# Side-chain replacements in a minibinder against 5-formyltetrahydrofolate cyclo-ligase

The target was 5-formyltetrahydrofolate cyclo-ligase from Bacteroidota.

Target sequence: MLKSEARTAYLEKRARITLKQQAIWDDLLLIQVQQLPLPPLHAVFSYAAIERRKEISTDAILSYLEFRNPGMQVAYPVYDAPTSLMKAVWVDDNTLFGVNEFGISEPLEGPVAEPAELDLVFVPLLCFDERGYRVGYGKGVYDRYLKEVRQEALLVGLSYFEPVPQIADTDKFDVPLNYCITPQRIYEF

Starting binder sequence: MEEDIEESFDELRHSRAENPGDVVEAAKKILEGIPEEFREYYRKRLLAIVFKVVMRMKKELKKKQ

The two are predicted to dock like this:
């Protein structure tokens, strides 16, 4: 399956998810995350889910991880449209969020999180394959950012859908996941 | 029966309880109504819901202080 074909197919599949089905799958995802063998976490880079796109919210998962790792810090992406670069910004309970020009909620202020500080990155995706490669929205922003992340950091995807066998047009700059979690199981790569 | 269970879960997700113990008690009552052969699956899901509701309650109390 080509990236373009996968993108079209999985945007359509995502659009058909009902709110009731999503609630069930979110329960199951949290259950699966609780079974994931994770080292102690001090620094997690998440993303702000776009609700109308049926993106998987990390809120409950982050609450669980914070509970298990007291003092854990969470960063969220800030996208710089002129450079097409992304940075991670630390947030706390007082951080104000605003919607950027792409419709993505992002922190308005905060210290920059260096890629080398991150223990775990939640990587948004539309689908993934059995080798751990993913299809996203197509601009390669995450693949560029993930090259700067330290080698020991865990790259974790979340998906409502099971993987495809293989994405045919991966290239040498694509960064594979370490884990992807579905309602049915944990995939390790 | 599955639709009735899902309605009970949805009601729990939207609980207005202010005490975590009341949420846990409500979840136990829902589980008691589920046939024993299906309880393990639904118990896990109920625990996920209780966790989400309790964490929401803790955040709301924090905002009041």
């Amino acid at each position: 399956m080509l990236k373009s074909e996968a993108r079209t197919a999985y945007l359509e599949k995502r659009a058909r998810i009902t709110l009731k089905q999503q609630a069930i799958w979110d329960d199951l995802l949290l259950i699966q995350v609780q079974q994931l063998p994770l080292p102690p976490l001090h620094a997690v880079f998440s993303y702000a889910a776009i609700e109308r796109r049926k993106e998987i919210s990390t809120d409950a998962i982050l609450s669980y991880l914070e509970f298990r790792n007291p003092g854990m810090q969470v960063a969220y992406p800030v996208y710089d449209a002129p450079t097409s670069l992304m940075k991670a910004v630390w947030v706390d309970d007082n951080t104000l969020f605003g919607v950027n020009e792409f419709g993505i909620s992002e922190p308005l202020e905060g210290p920059v999180a260096e890629p080398a500080e991150l223990d775990l990155v939640f990587v948004p995706l539309l689908c993934f394959d059995e080798r751990g490669y993913r299809v996203g929205y197509g601009k390669g922003v995450y693949d560029r950012y993930l090259k700067e992340v330290r080698q020991e950091a865990l790259l974790v995807g979340l998906s409502y859908f099971e993987p495809v066998p293989q994405i045919a047009d991966t290239d040498k700059f694509d960064v594979p996941l370490n884990y992807c979690i579905t309602p049915q199981r944990i995939y390790e790569f | 029966m599955e639709e009735d269970i899902e309605e009970s879960f949805d009601e729990l997700r939207h609980s207005r309880a202010e005490n975590p113990g009341d949420v846990v008690e409500a979840a136990k009552k829902i589980l008691e109504g589920i046939p024993e052969e299906f309880r393990e699956y639904y118990r896990k899901r109920l625990l996920a819901i209780v966790f989400k509701v309790v964490m929401r309650m803790k955040k709301e109390l924090k905002k009041k202080q």

All structures and effects on binding were computed, and none was tested experimentally.

## Step 1: K44L

The model indicated that K44L strengthened the interface. On binder helix 3, both K44 and its replacement lay against target I31. Leucine likely suited this nonpolar neighbor better because it offered a branched hydrocarbon surface without a charge. L44 entered the working design.

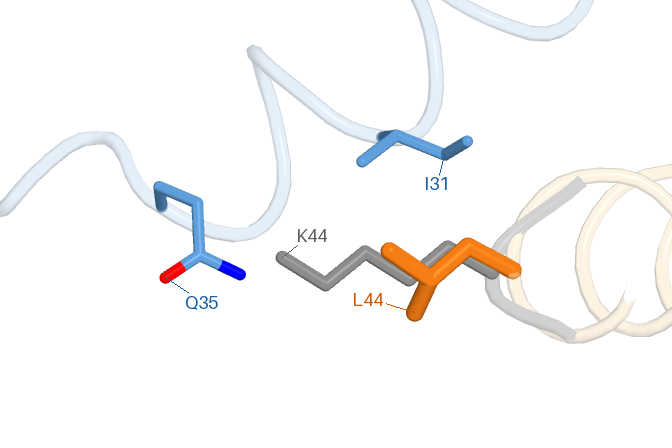
K44L beside target I31 and Q35, with the old side chain in gray, the new one in orange and target residues in blue. Dashes in these pictures mark polar contacts in a single prediction; a bond that most other predictions lack is treated as absent in the text.

## Step 2: D22E+A48V

D22E+A48V probably improved binding, and the predicted gain was large. Binder position 22, on helix 2, made no lasting target contact with either side chain. On helix 3, A48 had touched only target D27, whereas V48 also reached L30 and I31. Filling that hydrophobic space was the likelier source of the gain, although neither replacement was tried alone. Both were carried forward.

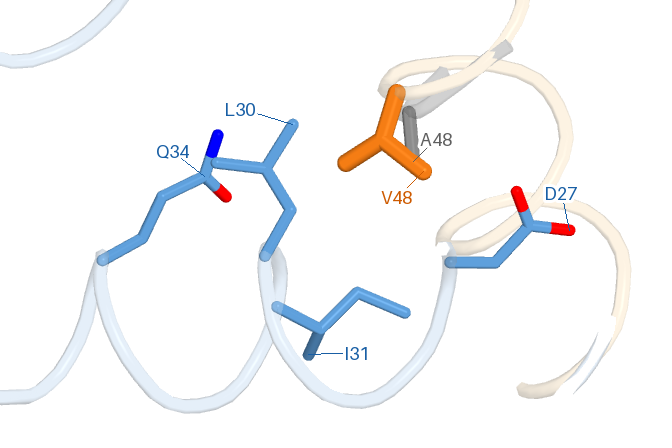
A48V with target D27, L30, I31 and Q34.

## Step 3: F51Y

Relative to the working design, F51Y sharply lowered predicted affinity. F51, on binder helix 3, had rested against target S63 and Y64, but the tyrosine variant could not be placed reliably. The added hydroxyl may have lacked room or a hydrogen-bonding partner. F51 was retained.

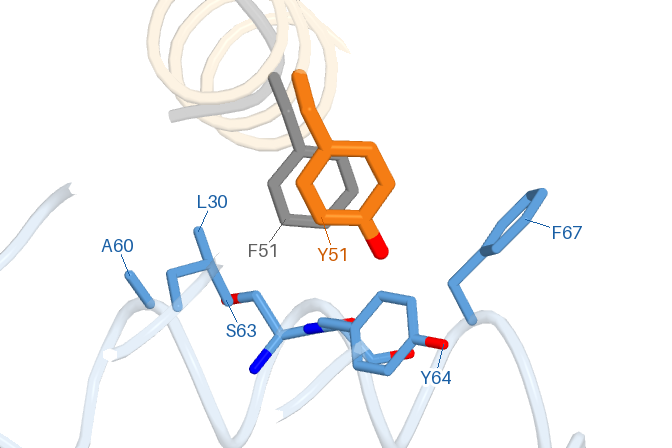
F51Y with target L30, A60, S63, Y64 and F67.

## Step 4: F51E

According to the model, F51E greatly weakened the interface. Binder E51 formed a hydrogen bond to target Q34 in place of the ring's contacts with S63 and Y64. That polar link apparently could not make up for the lost aromatic surface, and the replacement was dropped.

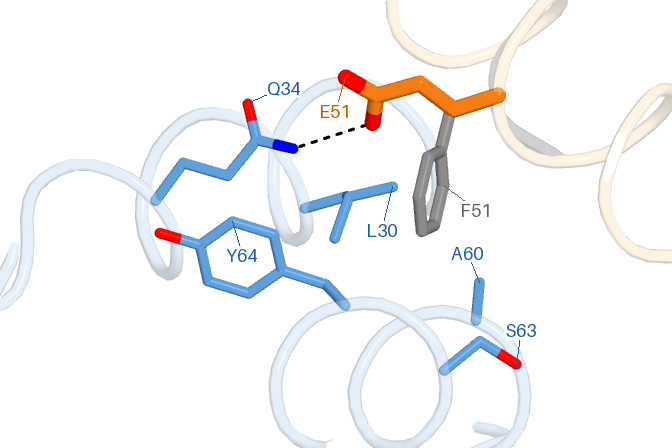
F51E with target L30, Q34, A60, S63 and Y64.

## Step 5: I49H

I49H probably impaired binding, by a wide computed margin. I49, on binder helix 3, had leaned against target D27, while histidine found no stable contact. Elsewhere, binder R13, K52 and M55 lost their contacts with target A23, L30 and S63, respectively. These scattered losses suggested that isoleucine helped seat the binder as a whole in a way the polar ring could not. I49 stayed.

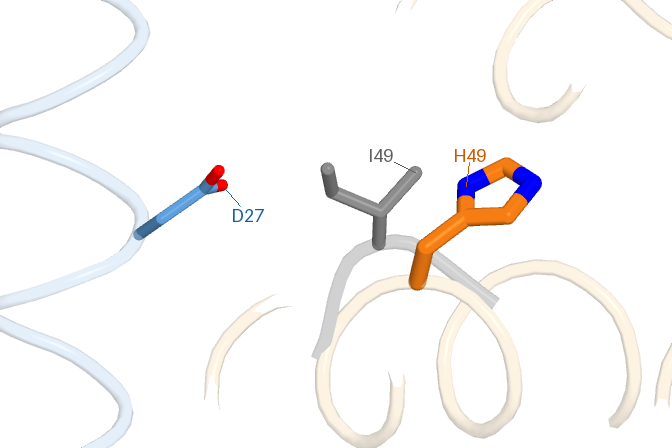
I49H beside target D27.

## Step 6: R13F

With the working design as the baseline, R13F reduced predicted affinity substantially. R13, on binder helix 1, had formed a salt bridge with target D27 and touched A23. With phenylalanine, no dependable bound arrangement emerged, plausibly because an uncharged ring could not pair with the carboxylate. Arginine was kept.

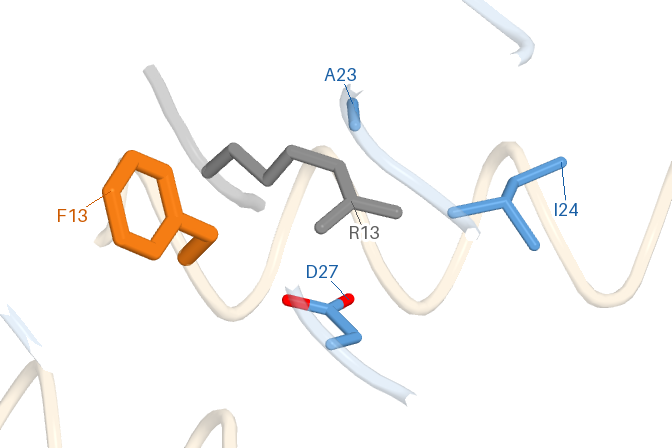
R13F with target A23, I24 and D27.

## Step 7: F51L+K52Y+M55F

The modeled interface was much weaker with F51L+K52Y+M55F. Along binder helix 3, F51 had contacted target S63 and Y64, and M55 had also met S63. Binder K52 had paired with target D27 while lying against L30 and A60. The variant's position on the target was uncertain, so the loss could not be divided among the removed ring, the removed charge and the added bulk. None of the replacements was adopted.

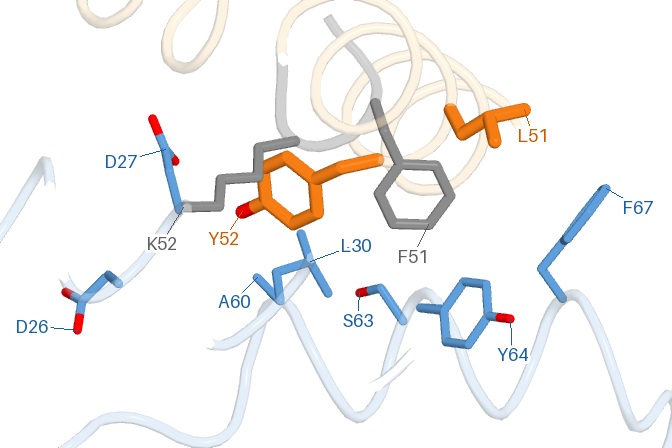
K52Y and F51L with target D26, D27, L30, A60, S63, Y64 and F67.

## Step 8: R45E

R45E was predicted to impair binding severely. R45, on binder helix 3, had lain across target I24 and L28 and formed a salt bridge with D27. The variant had no well-defined binding mode. Glutamate probably covered less of the nonpolar surface and repelled the aspartate that arginine had attracted. R45 remained.

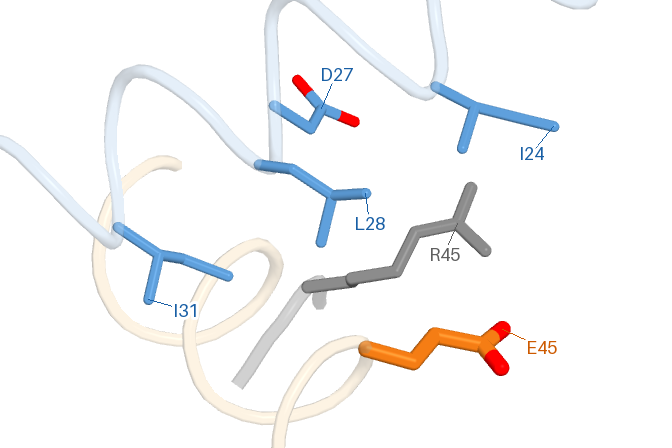
R45E with target I24, D27, L28 and I31.

## Step 9: R13L+R45M+K62Y

Against the working design, R13L+R45M+K62Y lowered computed affinity steeply. It removed the charges that had linked binder R13 and R45 to target D27, and binder K62, late in helix 3, to target D93. No trustworthy complex was obtained. Neutral side chains seemed unable to stand in for this set of salt bridges, although the separate cost of each replacement was unknown. All three were discarded.

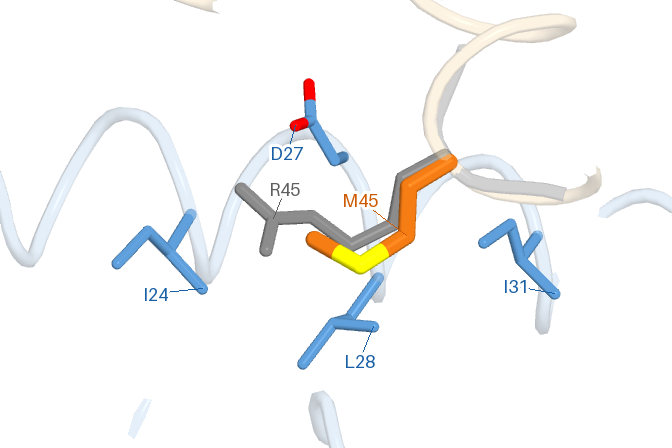
R45M, with the variant laid onto the earlier design's pose, near target I24, D27, L28 and I31.

## Step 10: F51L

The model indicated that F51L alone greatly weakened the interface. Where binder F51 had met target S63 and Y64, leucine left the binder without a reliable placement. Hydrophobicity was therefore apparently insufficient, and together with F51Y and F51E the result pointed to a need for a flat, wholly nonpolar ring. This replacement could also have been enough to explain the loss in step 7. F51 was again retained.

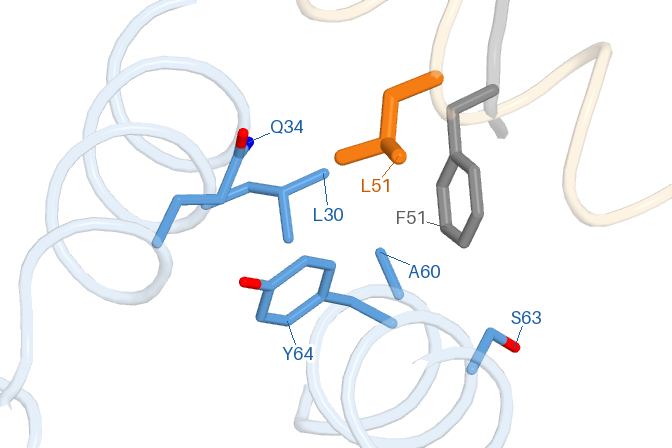
F51L with target L30, Q34, A60, S63 and Y64.

## Step 11: Y41W+V48M

Y41W+V48M probably impaired binding, with a large predicted loss. On binder helix 3, Y41 had touched target L28, and V48 had fitted against target D27, L30 and I31. The variant's contacts could not be established. A broader ring or a longer chain might each have crowded the interface, but the step did not distinguish them. Neither was kept.

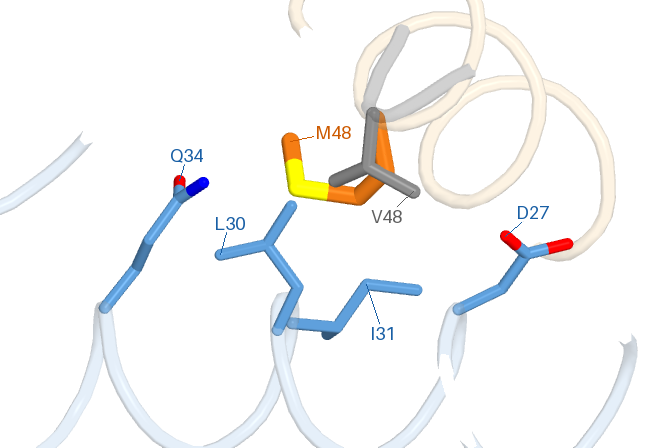
V48M with target D27, L30, I31 and Q34.

## Step 12: F9L

Compared with the working design, F9L raised predicted affinity. Neither side chain at this position on binder helix 1 consistently touched the target. Elsewhere, binder R45 gained packing against target D27, and binder R13 lost its contact with target A23. The smaller residue may have let the helices settle differently, but the contacts did not clearly explain the gain. L9 joined the working design.

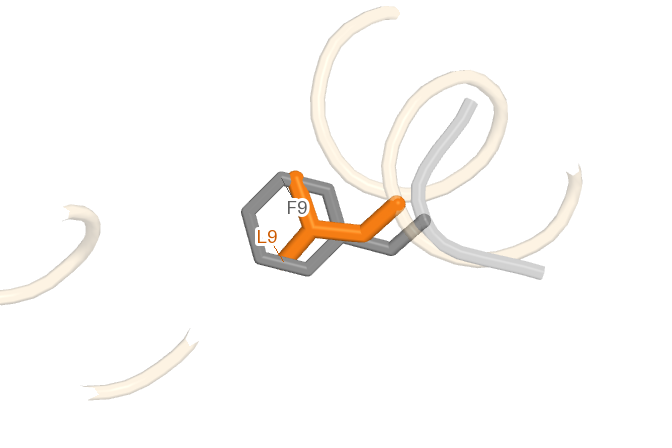
F9L, with no target residue near enough to be drawn.

## Step 13: V48I

In the model, V48I left the interface far weaker. Binder I48 reached the same target residues as valine, namely D27, L30 and I31, but neighboring binder I49 lost contact with D27. The extra carbon may have propped the helix away from the target, which would fit a site that alanine underfilled and isoleucine overfilled. V48 stayed.

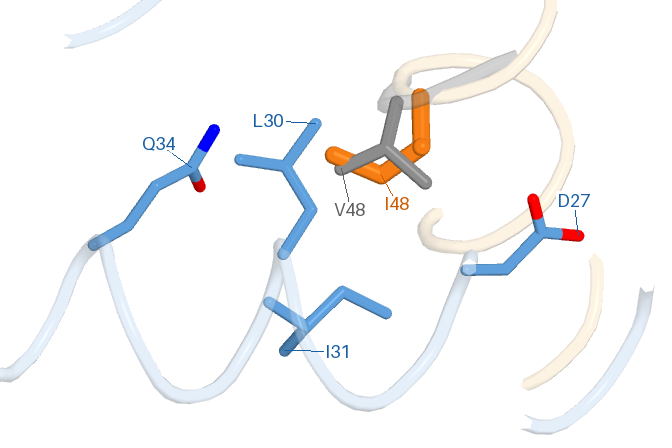
V48I with target D27, L30, I31 and Q34.

## Step 14: M1S+N19K+K52V

M1S+N19K+K52V was predicted to improve binding. Binder positions 1 and 19 lay in loops and had no persistent target contact before or after. At binder position 52, valine gave up the salt bridge to target D27 and only grazed L30 and A60, while binder F51 gained a contact with target F67. The shorter side chain may have let the adjacent ring settle more fully, although no replacement was isolated. The K52 salt bridge thus appeared dispensable in this combination. All three replacements were carried forward.

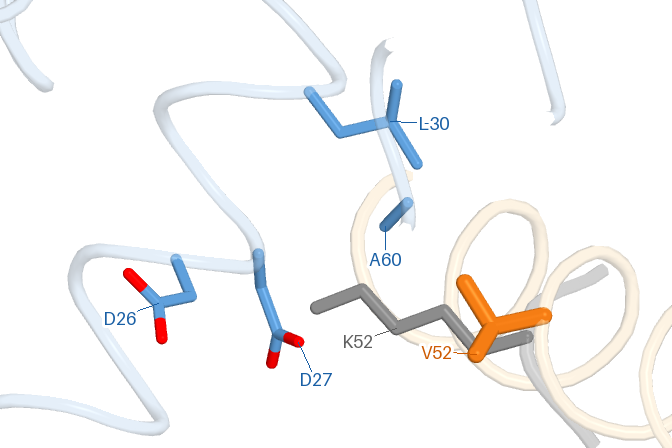
K52V with target D26, D27, L30 and A60.

## Step 15: R13D

Relative to the working design, R13D greatly lowered expected affinity. Binder R13 had still formed its salt bridge with target D27, and the aspartate variant could not be positioned with any certainty. Like charges probably repelled each other. Because neutral phenylalanine had also fared badly, losing the arginine's charge pairing likely mattered in itself. R13 was retained.

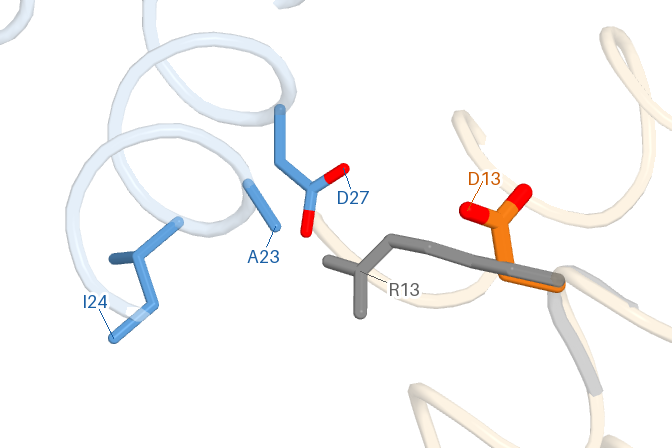
R13D, with the variant laid onto the earlier design's pose, near target A23, I24 and D27.

## Final design: M1S+F9L+N19K+D22E+K44L+A48V+K52V

The best design was the one from step 14, which was predicted to bind far better than the starting binder through a well-defined interface.

Final binder sequence: SEEDIEESLDELRHSRAEKPGEVVEAAKKILEGIPEEFREYYRLRLLVIVFVVVMRMKKELKKKQ

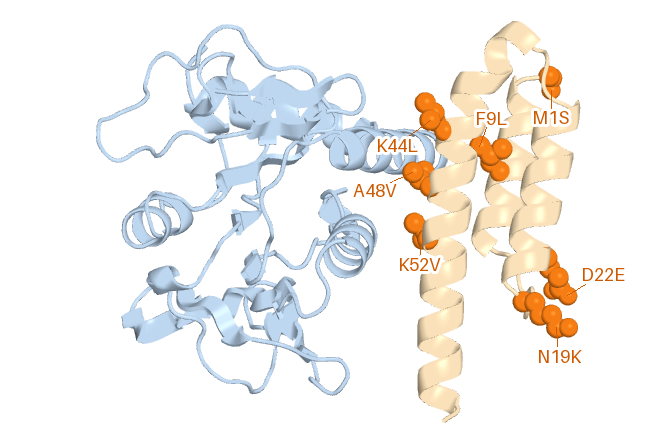
The whole final complex, with the target in pale blue, the binder in pale orange and side chains that differ from the start as orange spheres.

## What the predictions favored

The predictions favored a binder that met target D27 with positive charge and covered the surrounding nonpolar surface closely. Arginines at binder positions 13 and 45 supplied the charge, with R45 also spanning target I24 and L28. Binder helix 3 did best with leucine at 44 against target I31, a compact valine at 48 against target D27, L30 and I31, and isoleucine at 49 against target D27. Binder position 51 called for phenylalanine, which lay against target S63, Y64 and F67.

Binder E6, Y41 and K62 contacted target I24, L28 and D93, respectively, but none was varied alone. Leucine was preferred to phenylalanine at binder position 9, and position 52 could do without its charge.

The changes to avoid in the binder were acidic or hydrophobic substitutes for the arginine pair, side chains larger than valine at 48, histidine at 49, and a hydroxylated, charged or aliphatic side chain at 51.